The target is a DUF7660 domain-containing protein from Streptomyces.

Target sequence: MTSVDEWPEAHVFNSRQDVVDLIASARVNLAEHPEHWLNSDLDSFLDAMGAFLNGITNMYINRGIEEPPQPDWQLLATIILAGRDYE

Starting binder, a nanobody numbered sequentially along its chain: ELQLVESGGGLVQAGGSLTVSCAASGFTFFVVYMGWSRQAPGKERELVAYIDPYRSTNYEDTVKGRFTISRDNAKNTLYLQMNSLKPEDTAMYYCAHINARSFKPSYWGQGTQVTVSG

This is the structural model for those sequences.
């Protein structure tokens, strides 16, 4: 399994447990390597999550699909990773 | 640790083509803005192109239509395809992580030299 530092776009999160595991891995990574986090405090992490999600419509447009009416586990995982590194 | 490693630079004749690459590691590549800056001798570093997480692109006017930025999110790799090269494109080319709010580089690699002769 790729670490939080190196998760590729193709990594699949398709269950509640996958997201729980991501969060647990992220907490370990933050404790051990806070210098690897582009957004290492709570305020910047929350700001990044919101900003990335606010722009997500462009992802659906660029893929030629409609935005789903409901988020899935993949989206939840993606905004957490964006919280870490979207700047 | 965040790393950006550029490669593919070299000497090319005016009118020729060259692709430079950047291997990225230590951060979640597919959720960030990435870009290419360049610095010619005696000049300030300038942002040449950037690409957002959604693959929308932006180019500096003097390279528009000649340069193409792209990303392979599966390989954490950023590319710059440079066509119709001119001597004034001679510079050190830097892969950069781009701040999504200011659109300025936050981090960059060691660079790869592109030299256009003739």
């Amino acid at each position: 399994m790729t670490s939080v530092d190196e998760w590729p776009e193709a990594h699949v999160f398709n269950s509640r447990q996958d997201v729980v595991d991501l969060i647990a891995s992220a907490r370990v990574n933050l404790a051990e390597h806070p210098e690897h986090w582009l957004n290492s405090d709570l305020d910047s992490f929350l700001d990044a999550m919101g900003a990335f999600l606010n722009g997500i419509t462009n992802m659906y447009i660029n893929r030629g699909i409609e935005e789903p009416p409901q988020p899935d586990w993949q989206l939840l995982a993606t905004i957490i990773l964006a919280g870490r590194d979207y700047e | 640790e965040l790393q950006l490693v550029e490669s593919g630079g070299g000497l090319v004749q005016a009118g020729g083509s060259l692709t430079v690459s950047c291997a990225a590691s230590g951060f979640t590549f597919f959720v960030v803005y990435m870009g290419w800056s360049r610095q010619a001798p005696g000049k300030e570093r300038e942002l040449v192109a950037y690409i957002d997480p959604y693959r929308s692109t932006n180019y500096e006017d003097t390279v528009k239509g000649r340069f193409t930025i792209s990303r392979d999110n599966a390989k954490n790799t950023l590319y710059l395809q440079m066509n119709s090269l001119k001597p004034e494109d001679t510079a050190m080319y830097y892969c950069a992580h781009i701040n999504a709010r200011s659109f300025k580089p936050s981090y960059w690699g060691q660079g790869t030299q592109v030299t256009v002769s003739g």

All structures and binding effects here are computed rather than measured, and they may be mistaken.

## Variant 1: R55G

Is R55G, in the binder's CDR2 loop, likely to make it stickier toward the target?

Prediction: Yes, likely stickier. Arginine forms a salt bridge with target E9, whereas glycine only grazes target N62. Binder E1 also loses its backbone hydrogen bond to target H36. Lost contacts do not explain a gain, but glycine's backbone freedom may suit this loop. This variant becomes the reference, on which further substitutions are made and judged.

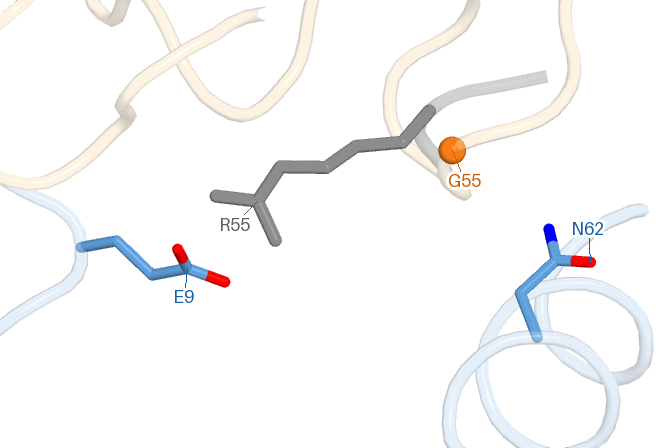
R55G is shown with the old side chain in gray, the new residue in orange and target E9 and N62 in blue. Each close-up shows one of several predicted models, with close polar atoms joined by dashes; only those that persist from model to model count as bonds in the text.

## Variant 2: S56D

What would you expect from S56D in CDR2?

Prediction: Expect roughly unchanged binding. Serine and aspartate both hydrogen-bond to target N62, and the added charge seems to bring nothing further. The reference keeps S56.

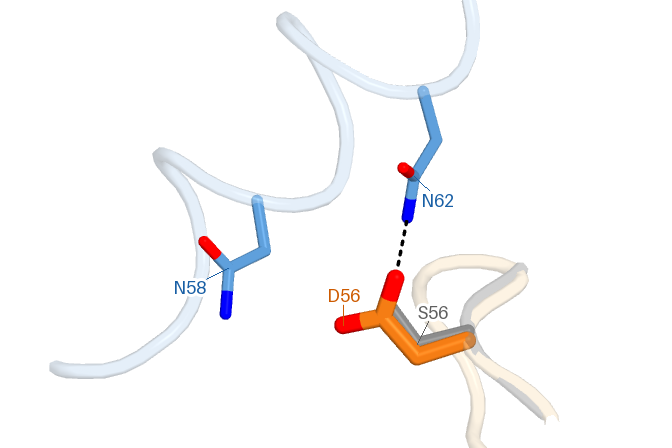
S56D is shown with target N58 and N62.

## Variant 3: V31T and P53V

Should the pairing of V31T in CDR1 with P53V in CDR2 be avoided?

Prediction: Yes, binding drops. Binder V31 rests against target F52, A82 and D85; the more polar threonine keeps only A82 and adds L81. Valine at 53 retains proline's contacts with target F52 and Y86. Binder T28 stops packing against target L81 and D85, while binder E1 and G26 gain backbone hydrogen bonds to target H36 and R84. Neither substitution can be blamed alone, and neither is kept.

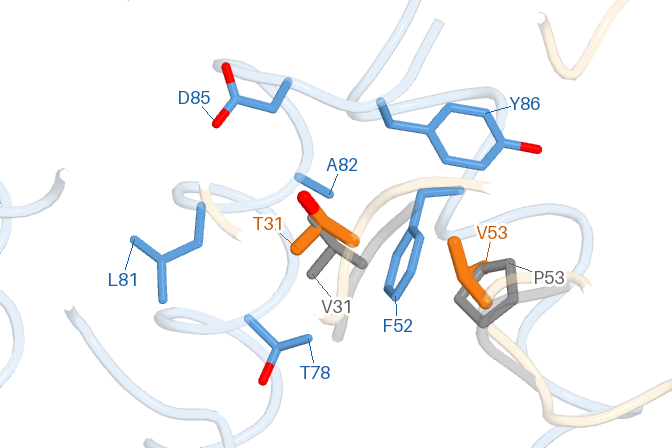
V31T and P53V are shown with target F52, L81, A82, D85 and Y86.

## Variant 4: P53R

How does P53R in CDR2 alter the way the binder recognises the target?

Prediction: Recognition worsens greatly. Proline lies against the aromatic target residues F52 and Y86. With arginine, the complex cannot be modelled reliably, so its contacts are unknown. A long, charged side chain probably fits poorly against these rings. P53 stays.

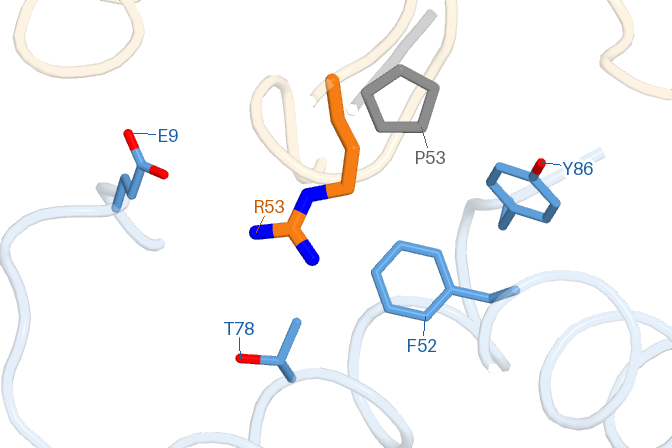
P53R is shown with target E9, F52, T78 and Y86.

## Variant 5: Y54E and G55E

With Y54E and G55E together in CDR2, is binding increased, decreased or unchanged?

Prediction: Sharply decreased. Binder Y54 lies across target F52, G55, I56, N58 and M59, hydrogen-bonds to the backbone of F52, and uses its own backbone to bond to target N62. Binder G55 just brushes N62. The variant has no dependable placement on the target. Two negative charges may be costly beside this partly nonpolar patch, though their effects cannot be separated. Both are dropped.

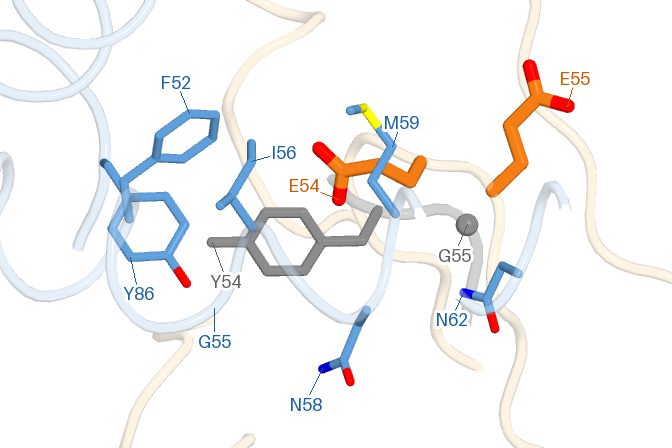
Y54E and G55E are shown with target F52, G55, I56, N58, M59 and N62.

## Variant 6: V31I

How does V31I in CDR1 affect the thermodynamic favourability of binding?

Prediction: It goes down steeply. Valine fits against target F52, A82 and D85, while isoleucine yields no trustworthy model of the complex. Since isoleucine is also nonpolar and only one carbon larger, the likely inference is that this site has no room to spare. V31 stays.

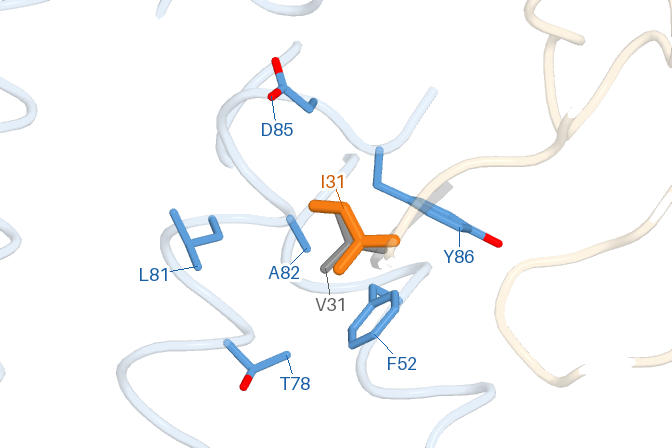
V31I is shown with target F52, T78, L81, A82, D85 and Y86.

## Variant 7: S56N

Is S56N in CDR2 likely to make the binder stickier?

Prediction: No, likely less sticky. Asparagine hydrogen-bonds to target N62, just as serine and aspartate do, so the contacts leave the decline unexplained. Size alone is an unlikely cause, because the similarly sized aspartate is tolerated. The reference is unchanged.

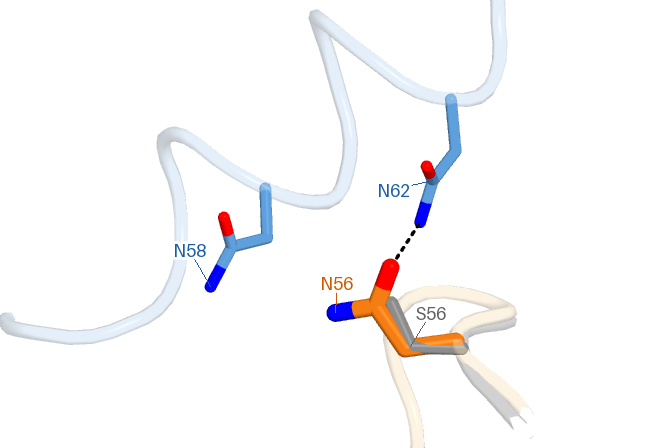
S56N is shown with target N58 and N62.

## Variant 8: Y54T

What would you expect if Y54T were applied to CDR2?

Prediction: Expect much weaker binding. Threonine still meets target N58 and M59 and hydrogen-bonds to N62, but no longer reaches target F52, G55 or I56. Binder V31 loses target D85, and binder S106 gains a hydrogen bond to target E87. A short side chain apparently cannot cover the surface that tyrosine does. Y54 stays.

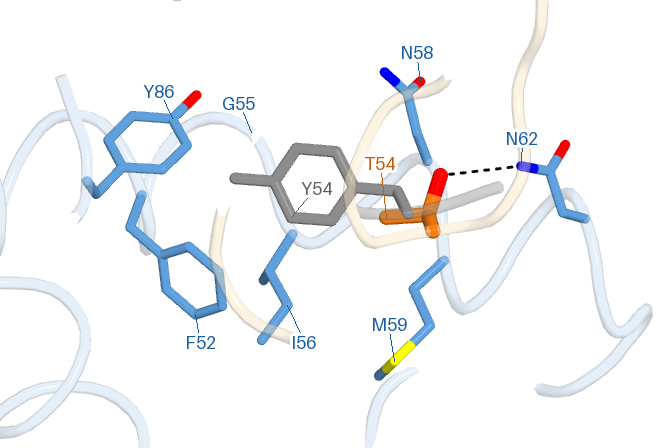
Y54T is shown with target F52, G55, I56, N58, M59 and N62.

## Variant 9: Y54G

Should Y54G in CDR2 be avoided?

Prediction: Yes, binding drops. Tyrosine's packing and hydrogen bonds give way to glancing contact with target M59, N62 and R63. Binder V31, P53 and S56 lose their respective contacts with target D85, Y86 and N62, although binder S106 bonds to target E87. This suggests that tyrosine also helps seat its neighbours, and the reference keeps it.

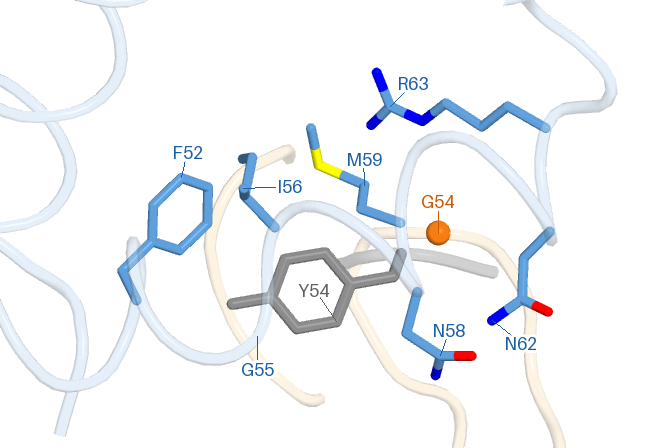
Y54G is shown with target F52, I56, M59, N62 and R63.

## Variant 10: G55A

How does G55A in the binder's CDR2 alter recognition of the target?

Prediction: Recognition worsens. Glycine and alanine both merely skim target N62, so the contacts offer no explanation. Glycine outperforms both alanine and arginine here, which fits a loop shape most easily adopted without a side chain. Binder G55 stays.

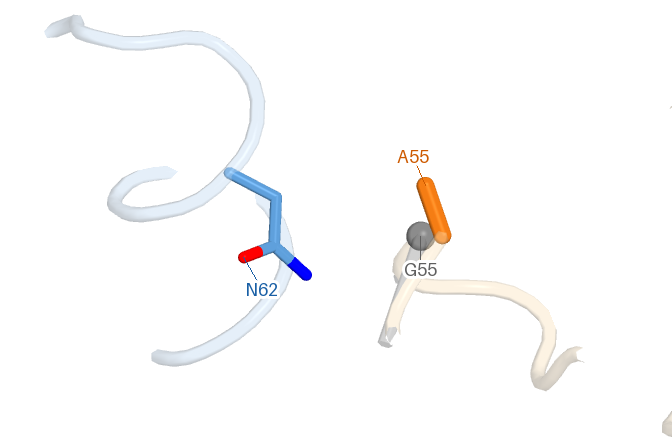
G55A is shown with target N62.

## Variant 11: Y54S

Does Y54S in CDR2 leave binding increased, decreased or unchanged?

Prediction: Decreased. Serine contacts target N58, M59 and N62 and hydrogen-bonds to N62, but gives up target F52, G55 and I56. Binder V31 loses target D85. New hydrogen bonds from binder E1 and S106 to target H36 and E87 apparently cannot make up for the ring. The contacts do not show why serine and glycine cost less than threonine. Y54 is retained.

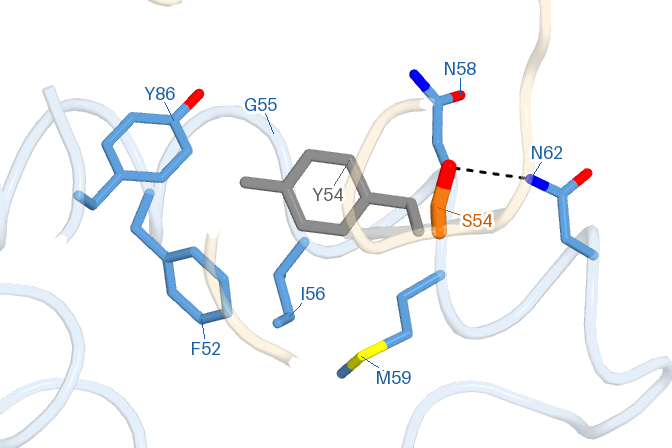
Y54S is shown with target F52, G55, I56, N58, M59 and N62.

## Variant 12: F30I

How is the thermodynamic favourability of binding affected by F30I in CDR1?

Prediction: It goes up. Phenylalanine lies against target P8, E9 and L81, whereas isoleucine makes no lasting contact. Binder framework residue N73 also loses its hydrogen bond and packing with target E9, and binder H97 leaves target L38. These losses do not account for the improvement. The variant becomes the reference, carrying R55G and F30I.

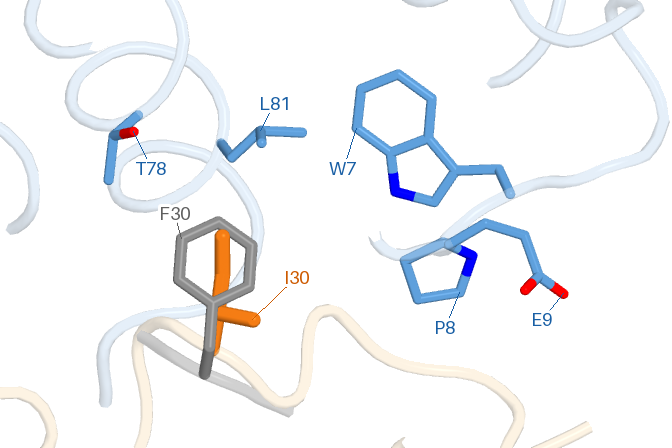
F30I is shown with target W7, P8, E9, T78 and L81.

## Variant 13: Y54F

Is Y54F in CDR2 likely to make the binder stickier?

Prediction: No, likely less sticky. Phenylalanine preserves tyrosine's packing and the backbone hydrogen bond to target N62. Lacking the hydroxyl, it loses the bond to the backbone of target F52, which suggests that this bond matters in addition to the ring. Y54 stays.

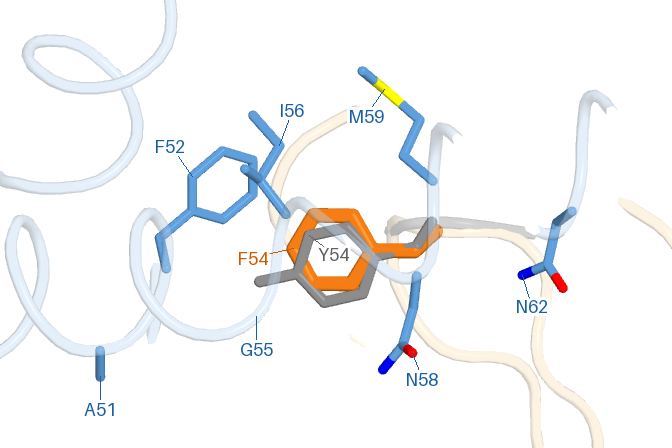
Y54F is shown with target A51, F52, G55, I56, N58, M59 and N62.

## Variant 14: F27V

What would you expect from F27V in CDR1?

Prediction: Expect stronger binding, probably. In the reference, phenylalanine only brushes target R84 and D85, while valine settles against D85. Binder E1 gains packing and a backbone hydrogen bond with target H36, and binder H97 regains target L38. The smaller side chain may let this edge of the binder sit closer. F27V joins R55G and F30I in the reference.

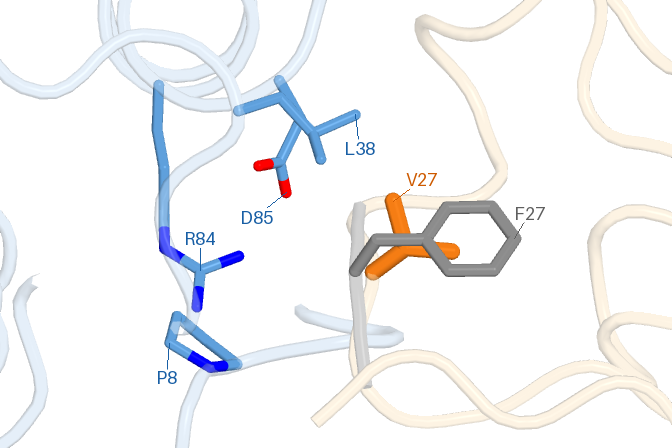
F27V is shown with target P8, L38, R84 and D85.

## Variant 15: Y54G

With V27 and I30 now in the binder, should Y54G in CDR2 be avoided?

Prediction: Yes, binding drops a long way. Glycine again trades tyrosine's broad contact for faint touches on target M59, N62 and R63. Binder P53 gains a backbone hydrogen bond to target R63 but loses target Y86, and binder S56 loses its bond to target N62. The altered CDR1 does not seem to relieve the need for Y54, which stays.

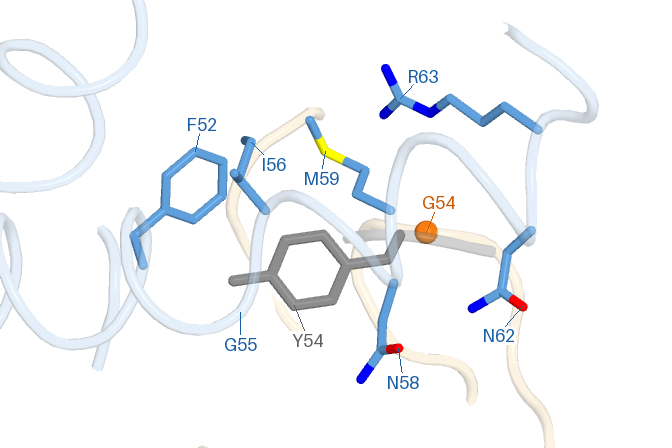
Y54G is shown with target F52, G55, I56, N58, M59, N62 and R63.

## Variant 16: I98F and R101N

How do I98F and R101N, both in CDR3, alter recognition of the target?

Prediction: Recognition worsens. Binder I98 grazes target E87, and phenylalanine finds no steady partner. Binder R101 forms a salt bridge with target D47, whereas asparagine only skims E87. Binder H97 gains packing with target E87, and binder N76 loses a hydrogen bond to target E9. The missing salt bridge is a plausible cause, but the pair does not isolate it. Neither substitution is kept.

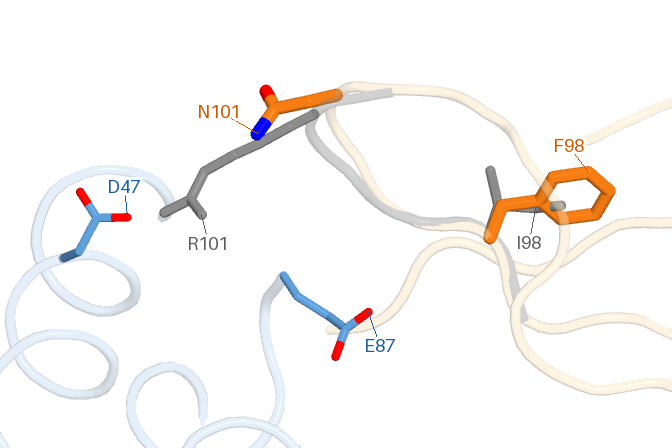
I98F and R101N are shown with target D47 and E87.

## Variant 17: T28I and I30F

With T28I and I30F together in CDR1, is binding increased, decreased or unchanged?

Prediction: Increased. Isoleucine at 28 gives up threonine's side-chain hydrogen bonds to target W7 and D85, keeps the backbone bond to D85, and extends its packing from target L81 and D85 to V4 and R84. Binder I30 only grazes target T78 in the reference; phenylalanine returns to target P8, E9 and L81. Binder N73 regains its packing and hydrogen bond with target E9 as binder N76 loses its bond there, and binder H97 gains target E87.

Broader nonpolar contact may outweigh the lost hydrogen bonds. The credit belongs to the pair, especially as isoleucine outperforms phenylalanine at 30 in an earlier setting. Both substitutions are kept.

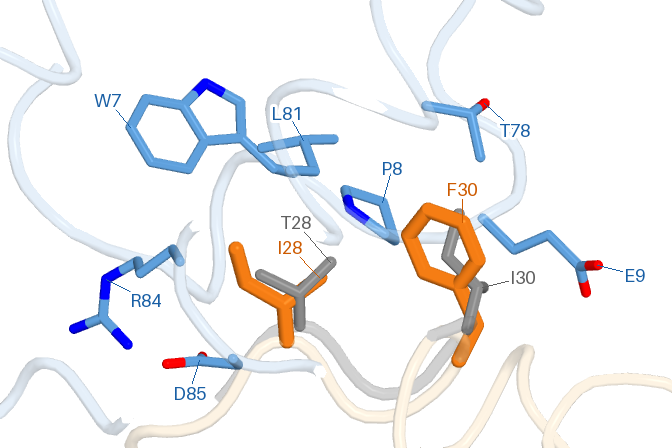
T28I and I30F are shown with target W7, P8, E9, T78, L81, R84 and D85.

## What the target wants from a binder

Variant 17 is the best design overall. It differs from the start by F27V, T28I and R55G, is predicted to bind far better, and has a confidently modelled interface.

Final sequence: ELQLVESGGGLVQAGGSLTVSCAASGVIFFVVYMGWSRQAPGKERELVAYIDPYGSTNYEDTVKGRFTISRDNAKNTLYLQMNSLKPEDTAMYYCAHINARSFKPSYWGQGTQVTVSG

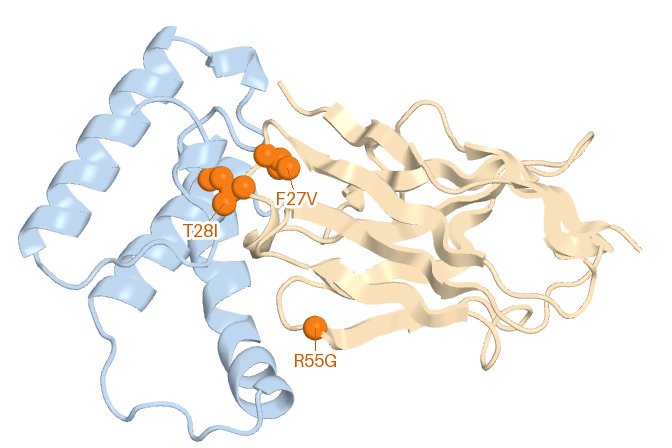
The whole final complex is shown with the target in pale blue, the binder in pale orange and the side chains that differ from the start as orange spheres.

In CDR2, the predictions favour tyrosine at 54, with its ring along the target helix from F52 to M59 and its hydroxyl bonded to the target backbone. Every replacement tried fares worse, even phenylalanine. Around it they favour proline at 53 against target F52 and Y86, glycine at 55, and serine or aspartate at 56 to bond with target N62.

In CDR1, they favour nonpolar side chains against the target helix bearing L81 to D85: valine at 27 and 31, and isoleucine at 28 paired with phenylalanine at 30. The preference at 30 may depend on its neighbours. In CDR3, they favour keeping I98 and R101, the latter paired with target D47. Binder Y33, H97 and A100 also meet the target loops around L38, Y86 and E87, although no variant tests them.

The predictions argue most strongly against shrinking binder Y54, placing glutamates at both 54 and 55, putting arginine at 53, or enlarging V31 to isoleucine. They also disfavour alanine or arginine at 55, asparagine at 56, and the pairs V31T with P53V and I98F with R101N.